# Antibody mutations against a gamma-glutamylcyclotransferase family protein

Target, a gamma-glutamylcyclotransferase family protein from Campylobacterota (residues unprefixed): MCYKLFVYGTLKKGLCNHFYLHEATFLGEAITLQAYPLIAPKRWYPYLIDKPGKGKRIRGELYALNLATLKQIDRLEEHPRYYKRKVIEILVNGKRQEAFTYFFASFIPYWEFTFLEEFPSKEE

Starting antibody Fv (heavy chain H:, light chain L:, each numbered sequentially): VH: QVQLKESGPGLVAPSQSLSITCTVSGFDSIFDIDHWVRQPPGKGLEWLGIISRAKYQKYDSALMSRLSISKDNSKSQVFLKMNSLQSTDTAMYYCASYNIFDPEDLNYWGQGTLVTVSA VL: DVLMTQTPLSLPVSLGDQASISCRSSQILLDDNGNDDLEWYLQKPGQSPKLLIYKVSNRASGVPDRFSGSGSGTDFTLKISGVEAEDLGVYYCFQSTHIKLTFGGGTQLEIK

Modelled complex:
């Protein structure tokens, strides 16, 4: 039944795709155990790059959801061609957990962009 | 080579709805961001909204109650819908497609479709 | 909303003159990546807009060297160093740093 999904982008509370999580249960704010590059070329939406140890630890949100919801989000992210779903380790209230997240599936020169620790960035 | 073509109704009566289809060809849409822009006759360009491949979307707040943008990636089509038309909605309507990672090479505009709102 | 103010609204020139078009934004256009997301477009009569300059000063592919952009923050300038007949039309600045994305009001470049 229950899958865990770490979201860092447009699926977060208050952002444009959050309605895909309407049947999901919010489990708390989370941070990734490892660093990853999180980039947002024009502030509109971010890309997470599967290069562990580069970038910053990413702040986001953890949700529990059913298979039907996970399949809908897979379609949104066009998994595995556009974004690739993978398991990562996160911290929620100091506790390590495993959760799915979505990494951009194609090559991008991520080093040309500012690495974020969260989206949207809190700074102006 | 990337090509965009708008297809719209031409003449529409006031208070009715507008639907325009933009068909995108010649490019893998992995990085596509699609914009809708309009231009009233003799006036400047006015941004209406965007939609991305991952369905990120935003609209002009003044129009959002009657404007929607949608996208069918399998058909490479982008749609604009606008309700409650008024004569001030008469304009040339453009779609434009951009690659946000390399805007120099991927700034493409359709030729536009004129929509006239008249009794 | 970000207001983009272009001056002048109309710019009559002789062929070979230098033309200068100003664009001022009501907010700073610097994005999280350290770029000002300011573009310039030319719309020739009866045509769709075409990109000339992106990120303030970078010429799009195929754009002649006589076009140059400069500025930062809120003040931006497009210069044309030796206007040719093919440069006639309406120039628009455009910002994409802030939602709602906004165009300037346009500058009509015309021959005297």
């Amino acid at each position: 039944m229950c899958y865990k999904l770490f979201v860092y982008g447009t699926l977060k509370k208050g952002l444009c795709n959050h309605f895909y999580l309407h049947e999901a249960t919010f489990l708390g704010e989370a941070i990734t155990l490892q660093a990853y590059p999180l980039i947002a070329p024009k502030r509109w939406y971010p890309y997470l790059i599967d290069k562990p140890g580069k970038g910053k630890r990413i702040r986001g949100e953890l949700y529990a959801l059913n298979l039907a919801t996970l399949k809908q989000i897979d379609r949104l992210e066009e998994h595995p061609r556009y974004y690739k779903r993978k398991v990562i380790e996160i911290l929620v209230n100091g506790k390590r957990q495993e959760a799915f997240t979505y990494f951009f599936a194609s090559f991008i020169p991520y080093w040309e962009f500012t690495f974020l620790e969260e989206f949207p960035s809190k700074e102006e | 080579q990337v090509q965009l073509k708008e297809s719209g109704p031409g003449l529409v009566a006031p208070s009715q709805s507008l639907s325009i289809t933009c068909t995108v060809s010649g490019f893998d849409s992995i990085f596509d961001i699609d914009h809708w822009v309009r231009q009233p006759p003799g006036k400047g360009l006015e941004w209406l909204g965007i939609i991305s491949r991952a369905k990120y979307q935003k609209y002009d707040s003044a129009l959002m109650s009657r404007l929607s943008i949608s996208k069918d990636n399998s058909k490479s089509q982008v749609f604009l819908k606008m309700n409650s038309l008024q004569s001030t909605d008469t304009a040339m309507y453009y779609c434009a497609s951009y690659n946000i990672f390399d805007p120099e090479d991927l700034n493409y505009w359709g030729q536009g479709t004129l929509v006239t709102v008249s009794a | 909303d970000v207001l983009m103010t272009q001056t002048p609204l109309s710019l009559p020139v002789s062929l070979g003159d230098q033309a200068s078009i100003s664009c001022r934004s009501s907010q700073i256009l610097l994005d999280d990546n350290g770029n000002d997301d300011l573009e310039w477009y030319l719309q020739k009569p009866g045509q769709s807009p075409k990109l000339l300059i992106y990120k303030v000063s970078n010429r799009a592919s195929g754009v002649p060297d006589r076009f140059s952009g400069s500025g930062s923050g809120t003040d931006f300038t497009l210069k044309i160093s030796g206007v040719e007949a093919e440069d006639l039309g309406v120039y628009y600045c455009f910002q994409s740093t802030h939602i709602k994305l906004t165009f300037g009001g346009g500058t009509q470049l015309e021959i005297k």

All structures and binding outcomes here are computed, and none has been tested experimentally.

## Around the target's A40–Y47 loop

Hypothetically, would H:I100→M + H:F101→L worsen or improve predicted binding?

Result: Neither, so the starting design remains the running best. In CDR-H3, methionine keeps K42 but loses P41, while leucine retains only I108 from phenylalanine's patch of P41, Y47, I108 and F113. H:F31 picks up Y47, perhaps compensating.

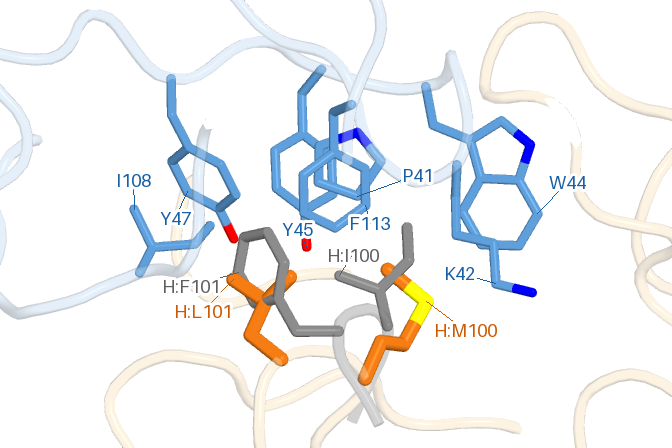
H:I100→M + H:F101→L near P41, K42 and I108, with old side chains gray, new ones orange and target residues blue. Throughout, dashed lines are the polar contacts of just the one model drawn; the text goes by what most predictions agree on, which may be fewer bonds.

Statement: L:N33→H + L:D37→G would impair predicted recognition. True?

Result: True, and the mutant is dropped. In CDR-L1, histidine keeps asparagine's backbone partners, P41 and T114, and adds A40. Glycine, however, gives up the salt bridge to K42, plausibly the greater cost.

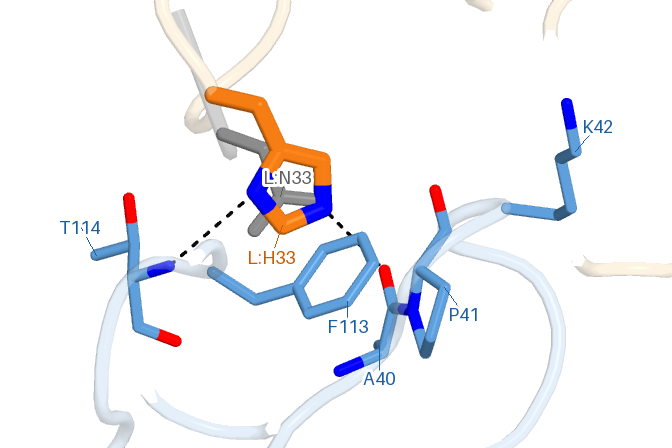
L:N33→H beside A40, P41, F113 and T114.

True or false: H:I33→T + L:T97→L is predicted to bind less tightly than the running best.

Result: False; it is predicted to bind more tightly and becomes the running best. In CDR-H1, threonine trades packing on W44 and Y45 for a hydrogen bond to Y45. In CDR-L3, a residue that only grazed R43 now packs against K42 and hydrogen-bonds to W44 through its backbone. Either mutation could be responsible.

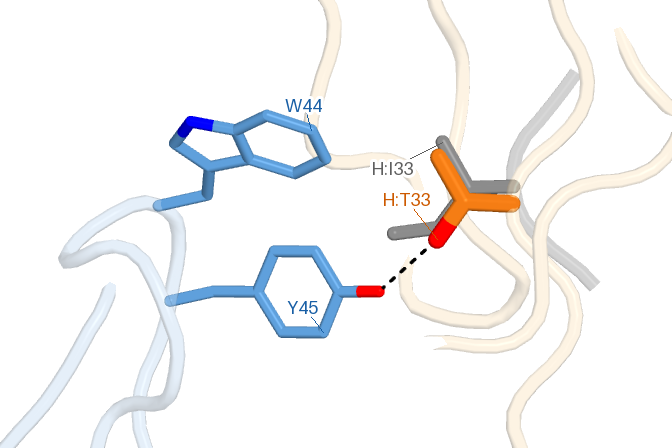
H:I33→T beside W44 and Y45.

## CDR-H2, CDR-L3 and their neighbours

Is my colleague correct that H:S52→D binds more poorly in the model?

Result: Yes, so serine stays. Both side chains lie against Y45, and the mutant loses H:I30's contact with F104. Aspartate gains no charged partner, so shielding it from water is probably costly.

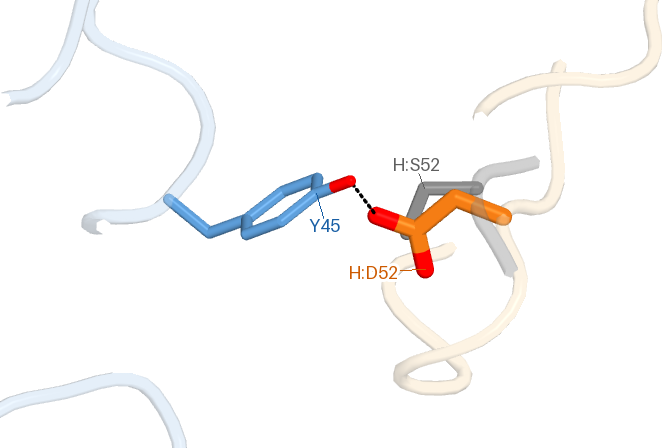
H:S52→D beside Y45.

Would H:A54→T + H:F101→L make predicted binding worse or better?

Result: Neither, and the running best stands. Threonine keeps the backbone bond to N17 and the Y82 contact, adding L76 and Y83. Leucine leaves phenylalanine's patch for F104, which H:I30 and H:F31 release. Gains and losses seem to cancel.

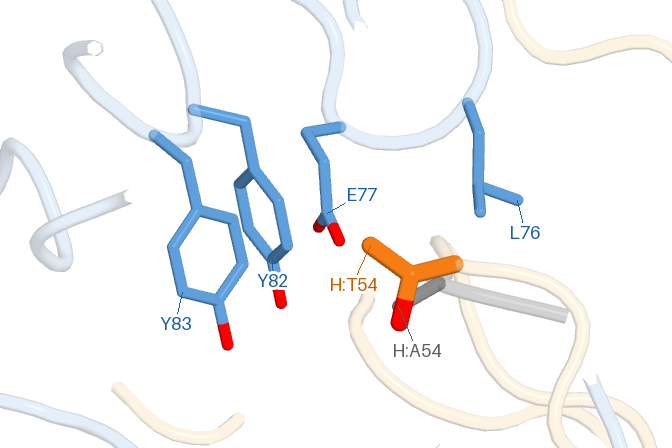
H:A54→T among L76, Y82 and Y83.

Statement: H:I30→V + L:L97→Y would impair modelled recognition. True?

Result: Not true; it holds steady, and neither mutation is kept. The shorter valine retains F104 but loses Y82. Tyrosine exchanges the K42 and W44 contacts for packing and hydrogen bonding with R43, apparently an even trade.

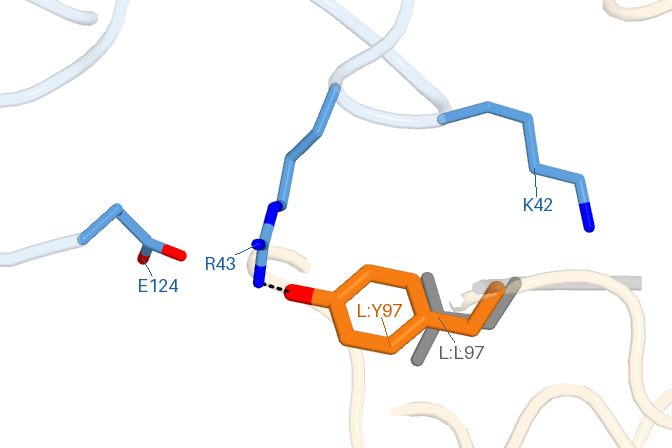
L:L97→Y near K42 and R43.

True or false: L:S96→D is expected to bind less tightly than the running best.

Result: True, so it is discarded. Serine hydrogen-bonds to K42 through both side chain and backbone, whereas aspartate forms a salt bridge. L:D37 already pairs with that lysine, so another acid may add crowded charge while sacrificing well-placed bonds.

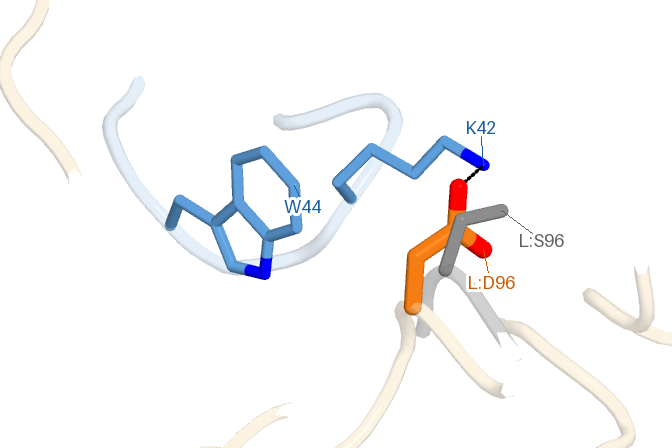
L:S96→D near K42 and W44.

## The heavy-chain loops

My colleague expects H:T33→P + H:Y56→R to weaken predicted binding. Do you agree?

Result: Yes, greatly, and the mutant is rejected. It has no reliable modelled placement, so its contacts cannot be read. Proline cannot reproduce threonine's bond to Y45 and may distort CDR-H1, while arginine puts charge where tyrosine lay against C16, W44 and Y45.

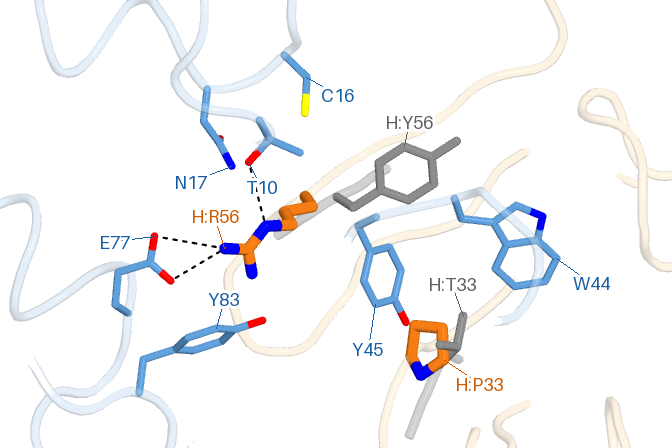
H:T33→P + H:Y56→R near C16, W44 and Y45.

Hypothetically, would H:R53→K + H:F101→Y help or hurt predicted binding?

Result: It hurts, so both originals stay. Lysine preserves the E78 salt bridge and Y82 contact but packs less against E78. Tyrosine bonds to the F107 backbone and keeps I108, losing P41, Y47 and F113. Leucine lost those too without penalty, so that loss alone is an incomplete explanation.

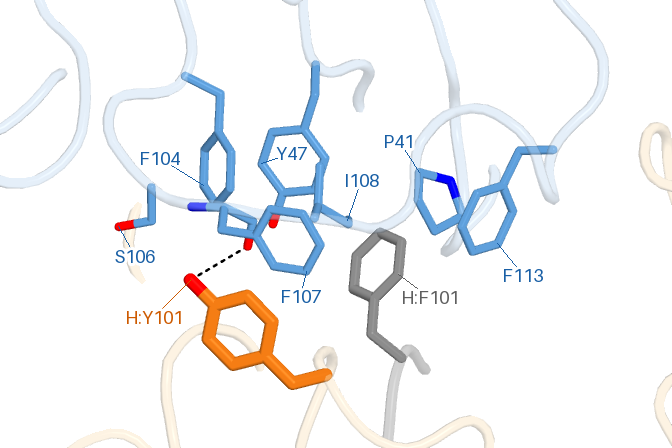
H:F101→Y among P41, Y47, F107, I108 and F113.

Statement: H:F31→I + H:I50→Y would impair computed recognition. True?

Result: True, and the running best is unchanged. Isoleucine loses phenylalanine's hold on F104 and I108. Tyrosine keeps the W44 contact, bonds to its backbone and reaches Y45, but H:I30, H:A54 and H:I100 all shed contacts. The added bulk may shift the binder.

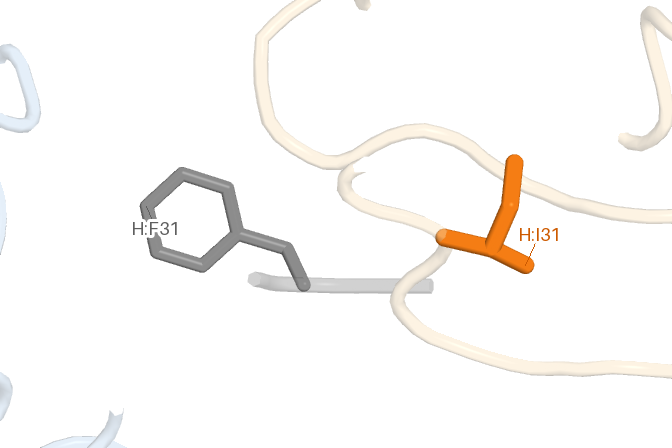
H:F31→I, with the old binder laid onto the new pose and no target residue close enough to draw.

## CDR-L1 and the heavy-chain side

True or false: H:I30→F + L:D32→Y is predicted to bind less tightly than the running best.

Result: False; predicted binding tightens, making this the running best. Tyrosine surrenders aspartate's salt bridge to R43 but packs against A40, R43, L116, F119 and S121. It keeps the backbone bond to T114 and adds bonds to the P41 and S121 backbones. Phenylalanine loses F104 and only brushes Y82, so tyrosine is the likelier contributor, though neither is tested alone.

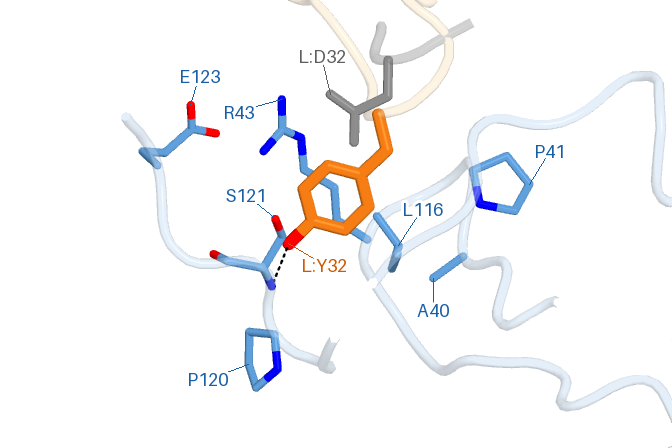
L:D32→Y among A40, R43, L116 and S121.

Is my colleague correct that H:Y56→G binds more poorly in the model?

Result: No, modelled binding is comparable, and tyrosine is retained. Glycine abandons C16, W44 and Y45, but H:K58 takes over C16 and H:A54 reaches Y83. The ring appears dispensable here, perhaps because its neighbours adjust.

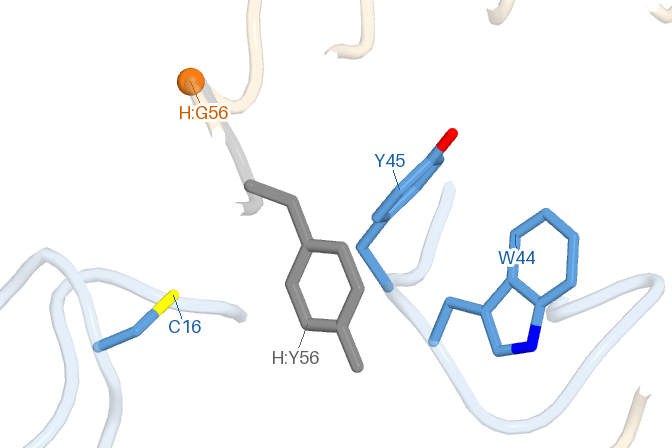
H:Y56→G beside C16, W44 and Y45.

Would H:K55→S make predicted binding worse or better?

Result: Better, and this mutant becomes the running best. Lysine merely rested against L76. Serine keeps that contact, hydrogen-bonds to the L76 backbone and uses its own backbone to bond with N17. H:S52 also gains a bond to Y45, suggesting that a small polar residue lets CDR-H2 settle more snugly.

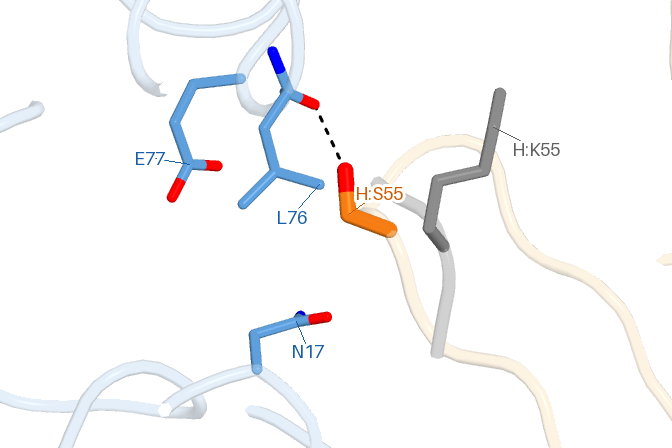
H:K55→S near N17 and L76.

Statement: H:D32→L + H:A54→Y would impair predicted recognition. True?

Result: True, severely, so both are dropped. The model finds no convincing arrangement for the complex. Aspartate hardly touched Y82, while alanine sat against Y45. A site that tolerated threonine may lack room for tyrosine, though leucine could also disturb CDR-H1.

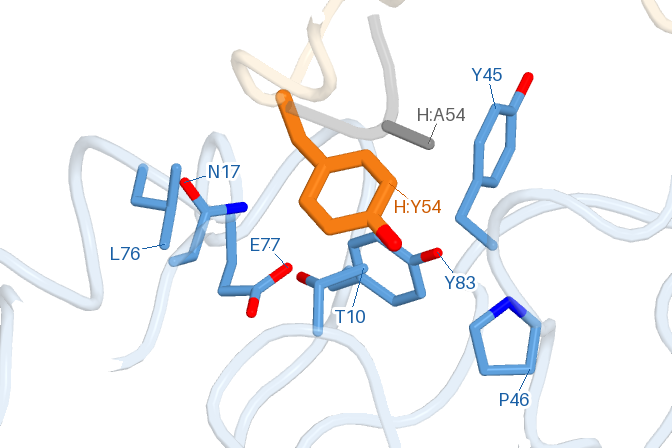
H:A54→Y near N17, Y45, L76 and Y83.

True or false: H:Y56→F + L:Y32→F is expected to bind less tightly than the running best.

Result: True, by a wide margin, and both tyrosines stay. Without their hydroxyls, H:F56 loses C16, and L:F32 loses F119 and S121, including the bond to the S121 backbone. H:S52's bond to Y45 also disappears. Since H:Y56 tolerated glycine earlier, the light-chain hydroxyl is the likelier cause, though this is unproven.

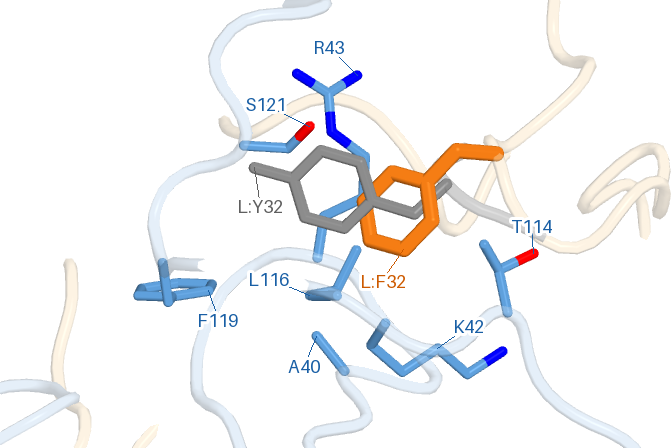
L:Y32→F among A40, R43, L116, F119 and S121.

My colleague thinks L:N33→D + L:L101→F weakens predicted binding. Do you agree?

Result: Yes, sharply, so the mutant is rejected. Aspartate keeps F113 and T114 but loses the bonds to the A40 and P41 backbones, probably because it cannot donate to carbonyls as asparagine does. Phenylalanine still meets W44 but may displace L:I99, which loses that contact.

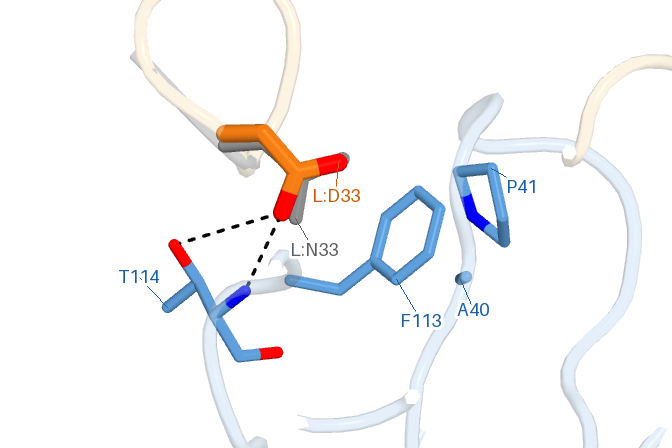
L:N33→D beside A40, P41, F113 and T114.

## What the target wants

The best design carries H:I30→F, H:I33→T, H:K55→S, L:D32→Y and L:T97→L, and its predicted binding is far better than the starting design's.

Final sequence: VH: QVQLKESGPGLVAPSQSLSITCTVSGFDSFFDTDHWVRQPPGKGLEWLGIISRASYQKYDSALMSRLSISKDNSKSQVFLKMNSLQSTDTAMYYCASYNIFDPEDLNYWGQGTLVTVSA VL: DVLMTQTPLSLPVSLGDQASISCRSSQILLDYNGNDDLEWYLQKPGQSPKLLIYKVSNRASGVPDRFSGSGSGTDFTLKISGVEAEDLGVYYCFQSLHIKLTFGGGTQLEIK

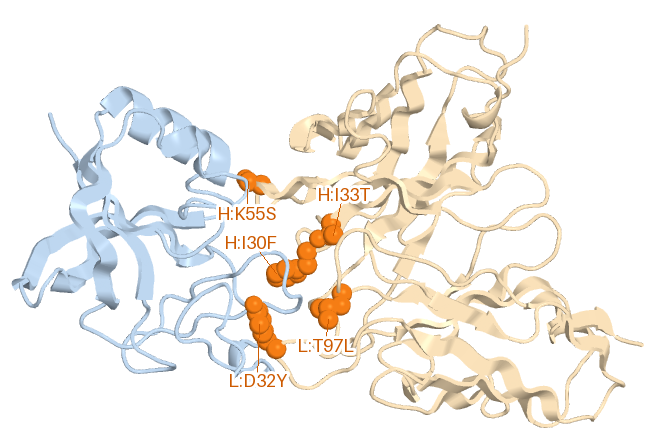
The final complex, with the target pale blue, the binder pale orange and mutated side chains as orange spheres.

The predictions favor a close fit around the target's A40–Y47 loop. W44 meets aliphatic side chains at H:I50, L:I99 and L:L101, while Y45 takes small hydroxyls at H:T33 and H:S52. K42 pairs with acidic L:D37 and neutral L:S96. L:Y32 offers a ring and hydroxyl toward L116, F119 and S121, and L:N33 donates hydrogen bonds to the target backbone.

Farther out, the models favor a small polar H:S55 by N17 and L76, and retain H:R53 against E78. Hydrophobic H:F30 and H:F101 cover F104 and I108 in the final model, although these positions, like H:Y56, tolerate some substitution.

The predictions argue against aspartate replacing H:S52 or L:S96. Less certainly, because these come from paired mutations, they disfavor aspartate replacing L:N33, removal of the L:D37 charge or L:Y32 hydroxyl, proline replacing H:T33, and bulky rings replacing H:I50, H:A54 or L:L101.